The binder covered a largely helical surface of a DUF3303 domain-containing protein from an Actinomycetota bacterium, where charged side chains lay among small and aliphatic ones. All structures were modeled, and every effect on binding is a prediction drawn from them, with nothing measured.

Target sequence: MLYMVVATHGPDTCAVFVEDIKQKVLAVGPRMEEIAKAHGVTMKGSWVGMVAHTTFMLMDAPSGHAVQDFVSEVELHSWNTVVMYPVETFHEAMQKIK

Starting antibody Fv (VH and VL): VH: EVQLVQSGAEVKKPGASVKVSCKASGYTFTKRPIYWVRQAPGQGLEWIGEIFPGSGRTNFNEKFKSRATLTVDTSTSTAYLELSSLRSEDTAVYYCARLWFELYWGQGTLVTVSS VL: DIQMTQSPSSLSASVGDRVTITCKASQNIDSSLAWFQQKPGKAPKGLIRSASYLESGVPSRFSGSGSGTDFTLTISSLQPEDFATYYCQQLYSAPGTFGQGTKVEIK

Folding the sequences together gives this model.
Amino acid sequence: MLYMVVATHGPDTCAVFVEDIKQKVLAVGPRMEEIAKAHGVTMKGSWVGMVAHTTFMLMDAPSGHAVQDFVSEVELHSWNTVVMYPVETFHEAMQKIK
Amino acid sequence: EVQLVQSGAEVKKPGASVKVSCKASGYTFTKRPIYWVRQAPGQGLEWIGEIFPGSGRTNFNEKFKSRATLTVDTSTSTAYLELSSLRSEDTAVYYCARLWFELYWGQGTLVTVSS
Amino acid sequence: DIQMTQSPSSLSASVGDRVTITCKASQNIDSSLAWFQQKPGKAPKGLIRSASYLESGVPSRFSGSGSGTDFTLTISSLQPEDFATYYCQQLYSAPGTFGQGTKVEIK
């Protein structure tokens, strides 16, 4: 099942401007895929709006709790507000209304 | 101030098990993995394994995977290494470490395996 | 497993010398490398994290550089208290392997 995970922070917690946050990102970054896999989470894509301080991550996961457990382990929520949306492709959505 | 305080030295016979404790303080225990490393007399550092205290997930050096068990007690902020089927070549100083972000080491625990 | 190869295995130097120790990874580890100092009978001490970031309280004569597979620890002016064994470790993936160590002896 697909989830769009949106992580938003301010300039006061941005990895570009705050050294402690940058070190978090550098430490966790190489291990993200391994940690995701351990929760049954597959990263389908990620996009960063640098000026907007927002990261969009498309995840395939068995449940919303699996996504939450992954987000908690990598500590994304400690420096971002994280919102999770169950999603489907537009094509999939259109098939449900035929 | 981050501290990792380990249990005292142990003397064991071949075939026995040992359980070394590592009490963490000065940070949120569940937010950082604990690494276990050993050093035989006159030798270099050898990675044993790691545990993520929040999830309990572990990774092991294949050499130790069948004999090593890593656990945590989050209520006491304590990590444990248990090594079974001890041999004389397991005689070493065993360290716990927190190596994500800042680099902190426990003081070490000497485990001596002799017949 | 990622192999970490340090060189030299030992060196002798005088107080005031510039000392360079290298560490080579068998595959790309980005900047996920730490340097440690260990004195006889003591636990290792963190010097450098993320290849180039100096740990708090570590003298500025220590520096780290490199990324990818080739990394260097430099002591710009060796002091008597720098007599120790130095290790690198990759923290890129499990198992978090160490180099063999470099023993620094003062002449």

Numbering is sequential along each chain. Binder residues are marked heavy or light, and other numbered residues belong to the target. Each variant was compared with the parent, the best design up to that point.

In the starting model, heavy CDR-H3 lay against the target helix bearing Q23, K24, A27, V28 and R31. Heavy E50 and heavy R57 formed salt bridges with R31 and E34, respectively, while heavy R32 paired with E75 and light Y92 rested on P30.

## Variant 1: heavy 100 and 101

With W to L at heavy position 100 and F to E at heavy position 101, both in CDR-H3, the binder was predicted to bind more tightly. The tryptophan had packed against V28 and R31, whereas leucine only grazed A27 and R31. The phenylalanine had covered Q23, K24 and A27. Glutamate kept the latter two and formed a salt bridge with K24, despite lying near the acidic E75.

Elsewhere, heavy R32 gained a hydrogen bond to the E73 backbone and heavy F52 met I35, while heavy R57 lost its salt bridge with E73. Charge pairing plausibly helped, but this variant could not separate the substitutions. Both were carried forward.

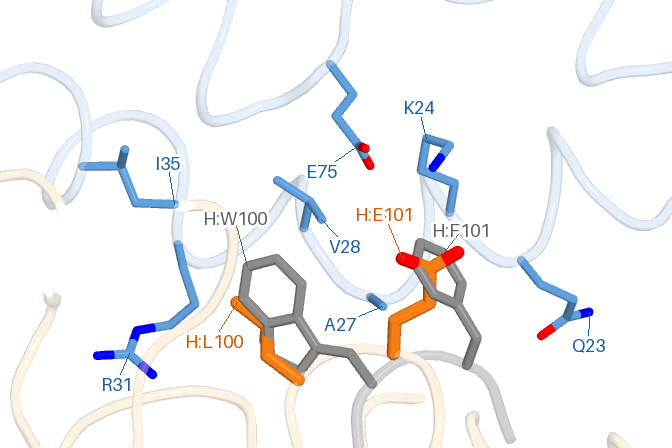
Heavy W100L and F101E near target K24, A27, V28 and R31, with old side chains gray, new ones orange and target residues blue. Only one of the repeated predictions is pictured each time, with dashes for its possible hydrogen bonds; the description keeps to bonds found in a majority of the models.

## Variant 2: heavy 100

Introducing L to N at heavy position 100 gave much looser predicted binding. Leucine had touched A27 and R31 only lightly, yet with asparagine the binder could not be placed reliably. A nonpolar side chain may have been needed here, since a sheltered amide is costly without hydrogen-bond partners. Leucine was retained.

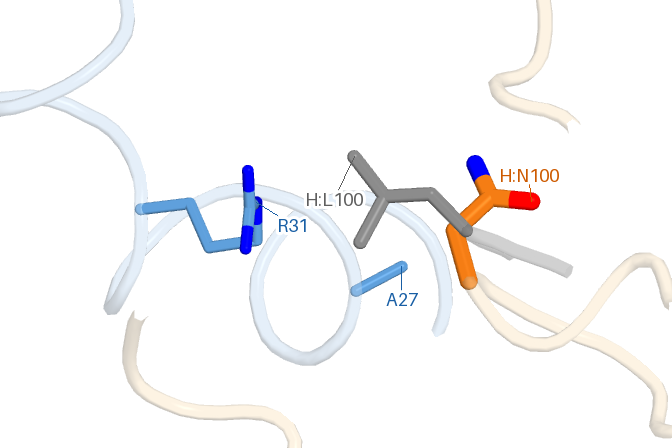
Heavy L100N with target A27 and R31.

## Variant 3: light 53

For Y to F at light position 53, in CDR-L2, computed binding was about the same as the parent's. Both rings lay against E19 and Q23, suggesting that the hydroxyl contributed little. The parent kept its tyrosine.

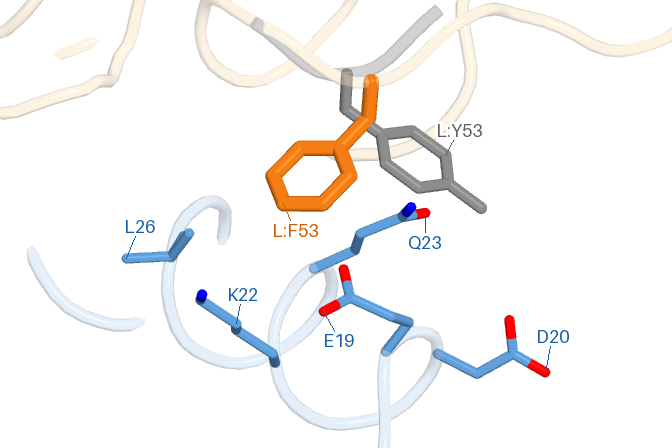
Light Y53F near target E19 and Q23.

## Variant 4: light 53

Y to I at light position 53 was expected to weaken the complex greatly. Isoleucine kept the contact with Q23 but lost E19, and a hydrogen bond from light R49 to Q23 did not compensate. Since phenylalanine had been tolerated, the reach and flat face of an aromatic ring probably mattered more than hydrophobicity alone. The substitution was discarded.

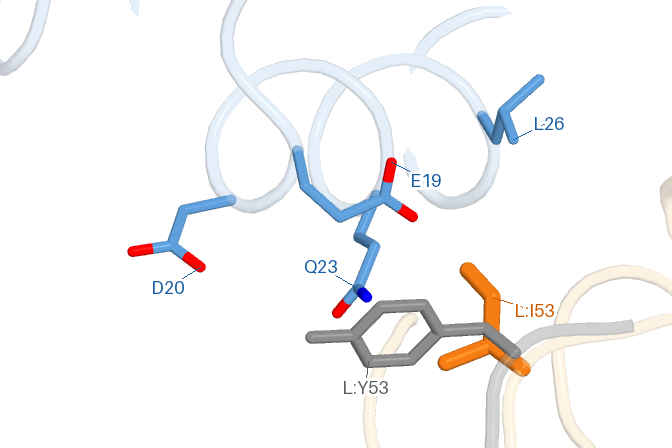
Light Y53I near target E19, Q23 and L26.

## Variant 5: heavy 59

With N to K at heavy position 59, in CDR-H2, the binder was predicted to bind far less tightly. Asparagine had hydrogen-bonded to E34, while the lysine variant yielded no dependable model of the complex. Lysine might seem a natural partner for glutamate, but it may have been too long, or repelled by target R31 and heavy R57. Asparagine stayed.

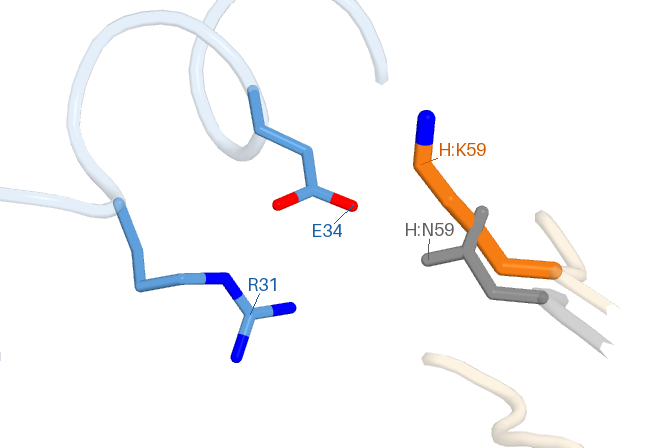
Heavy N59K with target R31 and E34.

## Variant 6: light 50

Introducing S to T at light position 50, in CDR-L2, gave tighter predicted binding. Threonine preserved serine's hydrogen bond to Q23 and also packed against L26 and A27. Its extra methyl group apparently filled a small nonpolar space without sacrificing the hydroxyl. This variant became the parent.

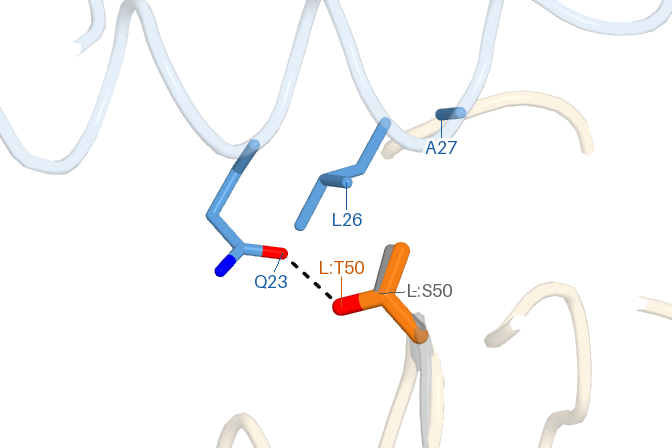
Light S50T with target Q23, L26 and A27.

## Variant 7: heavy 101

For E to F at heavy position 101, a return to the starting residue, computed binding fell far below the parent's. Phenylalanine contacted K24, A27 and V28 but could not form the salt bridge with K24. Heavy K31 also lost its packing and backbone hydrogen bond at S72. This isolated reversal supported a role for the glutamate, whose charge seemed worth more than added nonpolar contact. Glutamate was kept.

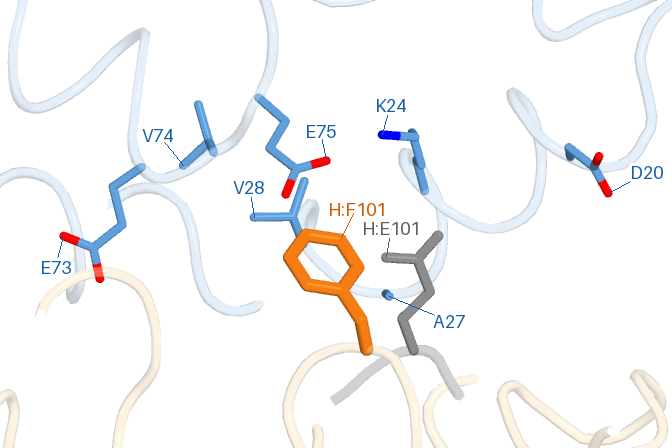
Heavy E101F near target K24, A27, V28 and E75.

## Variant 8: heavy 101 and light 50

E to Q at heavy position 101, together with T to I at light position 50, was expected to weaken the complex severely. Glutamine still lay against K24 and A27, without the salt bridge. Isoleucine touched Q23 and L26 but gave up threonine's hydrogen bond to Q23 and its contact with A27. New hydrogen bonds from light R49 to Q23 and light Y53 to E19 did not make up the difference. Either substitution, or both, could have been responsible, and neither was kept.

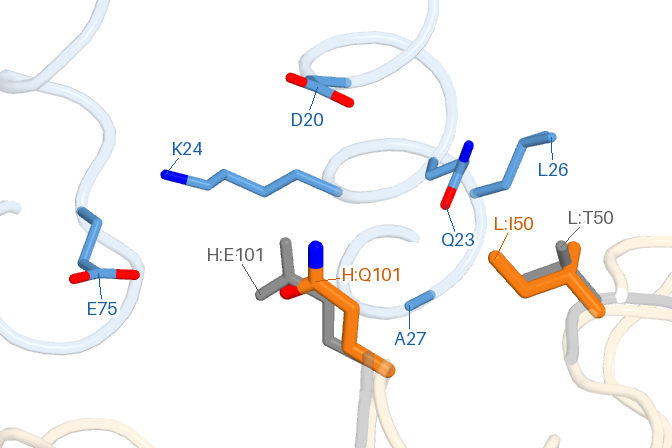
Heavy E101Q and light T50I near target Q23, K24, L26 and A27.

## Variant 9: heavy 54

With G to A at heavy position 54, in CDR-H2, the binder was predicted to bind more tightly. Glycine had only brushed H39 and E73, whereas alanine packed against E73. The methyl group probably improved the fit and may have stiffened the loop. A hydrogen bond from heavy Y35 to R31 was lost, but the variant became the parent.

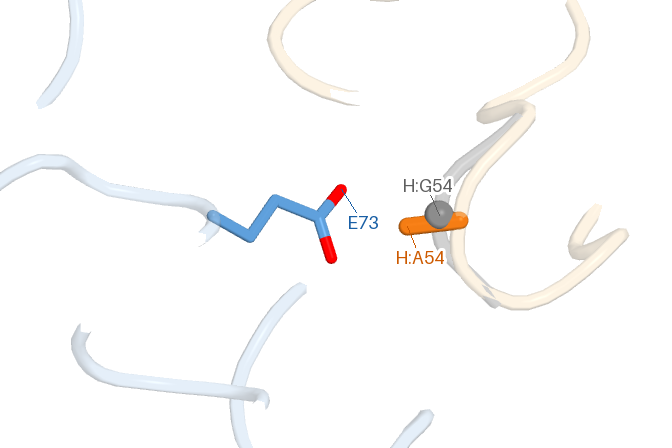
Heavy G54A with target E73.

## Variant 10: heavy 101

Introducing E to F at heavy position 101 into this new parent gave much looser predicted binding. The ring contacted K24, A27, V28 and E75, and heavy F52 and heavy S55 gained contacts with A38. However, the K24 salt bridge again disappeared, as did the packing and backbone hydrogen bond of heavy K31 at S72. Broader packing still seemed unable to replace the charge, so glutamate remained.

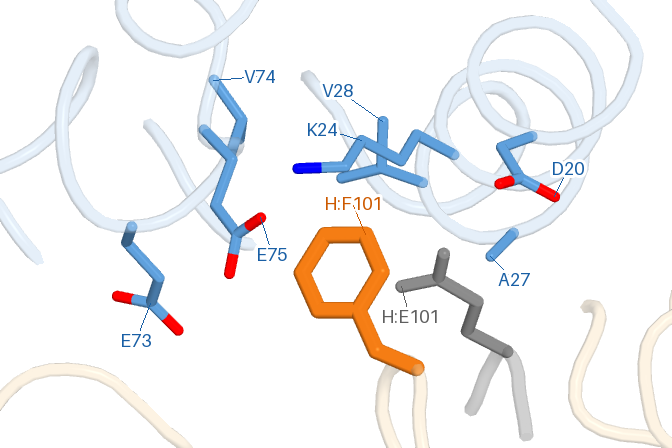
Heavy E101F beside target K24, A27, V28 and E75.

## Variant 11: heavy 52

For F to Y at heavy position 52, in CDR-H2, computed binding was weaker than the parent's. Tyrosine preserved the packing on I35 and added a hydrogen bond to R31, which also bonded to heavy Y35 and the backbones of light L91 and light Y92. Heavy A54, however, lost contact with E73. These contacts did not clearly explain the decline, although burying a hydroxyl can cost more than its bonding returns. Phenylalanine was retained.

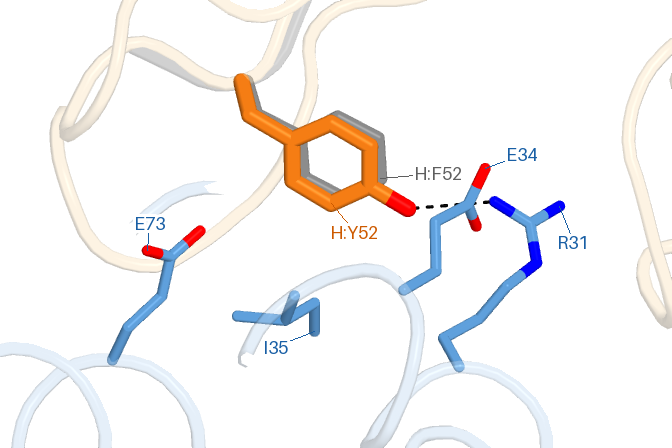
Heavy F52Y with target R31, E34, I35 and E73.

## Variant 12: heavy 30

T to A at heavy position 30, in CDR-H1, was expected to weaken the complex. Both residues made only marginal contact with E73, but the neighboring heavy K31 stopped packing against S72. Any effect was probably indirect, perhaps through the shape of the loop. The parent was unchanged.

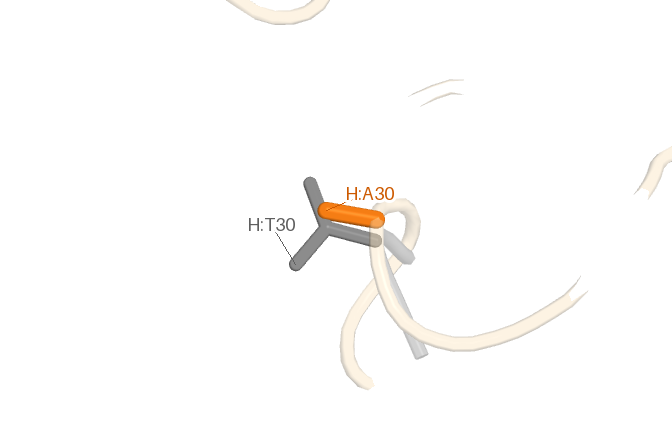
Heavy T30A, with no target residue close enough to be drawn.

## Variant 13: heavy 52 and 101

With F to Y at heavy position 52 and E to F at heavy position 101, the binder was predicted to bind far less tightly. Tyrosine left I35 and hydrogen-bonded to R31 and E34. The new phenylalanine touched only A27, abandoning K24, and heavy K31 lost its hold on S72. Each substitution had been unfavorable alone, and combining them brought no rescue. Neither was adopted.

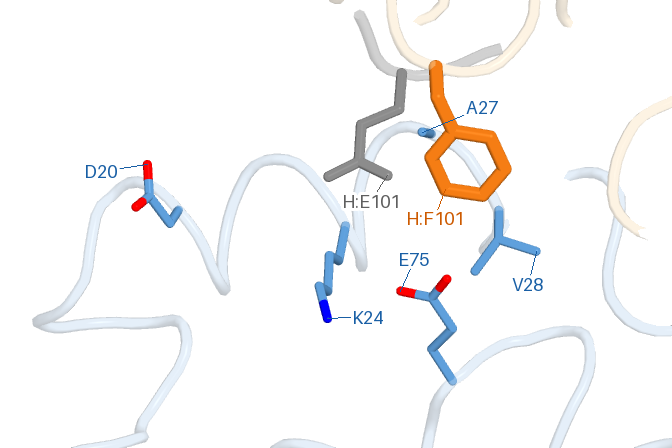
Heavy E101F near target K24, A27, V28 and E75.

## Variant 14: heavy 59

Introducing N to G at heavy position 59 gave much looser predicted binding. The hydrogen bond to E34 vanished, and glycine made no lasting contact with the target. Heavy R57 came near the like-charged R31, and heavy K31 disengaged from S72. Together with the lysine variant, this suggested a need for a short polar side chain able to bond to E34. Asparagine was kept.

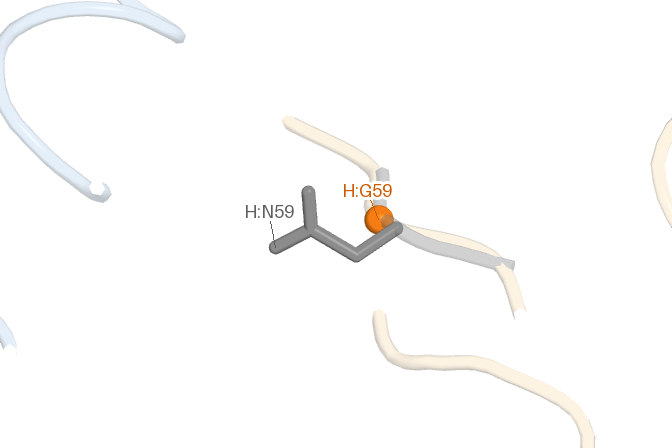
Heavy N59G, with the old binder laid onto the new pose and no target residue close enough to be drawn.

## Variant 15: light 50

For T to G at light position 50, computed binding fell far below the parent's. Glycine lost both the hydrogen bond to Q23 and the packing against L26 and A27. The heavy E101 salt bridge with K24 and the light Y53 contact with E19 also disappeared, suggesting that threonine helped seat its neighbors. The substitution was discarded.

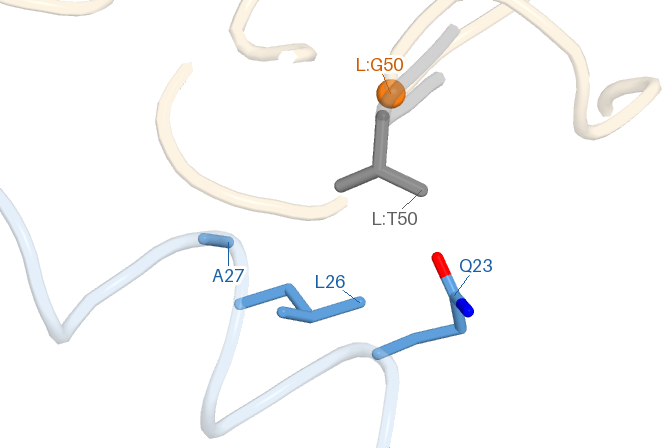
Light T50G with target Q23, L26 and A27.

## Final design and target preferences

Variant 9 was the best overall, with far better predicted binding than the starting design and a confidently modeled interface. It carried heavy G54A, W100L and F101E and light S50T.

Final sequence: VH: EVQLVQSGAEVKKPGASVKVSCKASGYTFTKRPIYWVRQAPGQGLEWIGEIFPASGRTNFNEKFKSRATLTVDTSTSTAYLELSSLRSEDTAVYYCARLLEELYWGQGTLVTVSS VL: DIQMTQSPSSLSASVGDRVTITCKASQNIDSSLAWFQQKPGKAPKGLIRTASYLESGVPSRFSGSGSGTDFTLTISSLQPEDFATYYCQQLYSAPGTFGQGTKVEIK

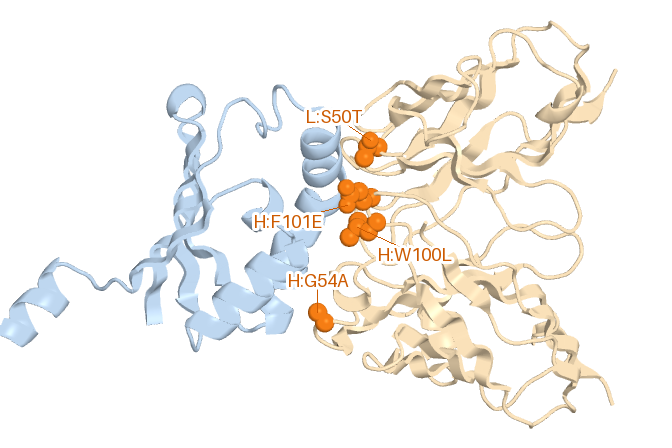
The whole final complex, with the target pale blue, the binder pale orange and side chains that differ from the start shown as orange spheres.

The predictions favored an acidic side chain at heavy 101 to pair with K24, beside a nonpolar one at heavy 100 against R31. Light 50 was best served by threonine, which bonded to Q23 while packing on L26 and A27, and light 53 by an aromatic ring over E19 and Q23. In CDR-H2, the models preferred phenylalanine at heavy 52 against I35, alanine at heavy 54 against E73 and asparagine at heavy 59 bonded to E34. Salt bridges from heavy E50, R57 and R32 to target R31, E34 and E75, respectively, completed the interface along with heavy K31 on S72, though these binder positions were never varied.

The predictions argued against phenylalanine at heavy 101, asparagine at heavy 100, tyrosine at heavy 52, lysine at heavy 59 and isoleucine at light 53, and against trimming the side chains at heavy 30, heavy 59 or light 50. Overall, they favored matched charges and small, close-fitting additions over extra bulk or extra hydrogen bonds alone.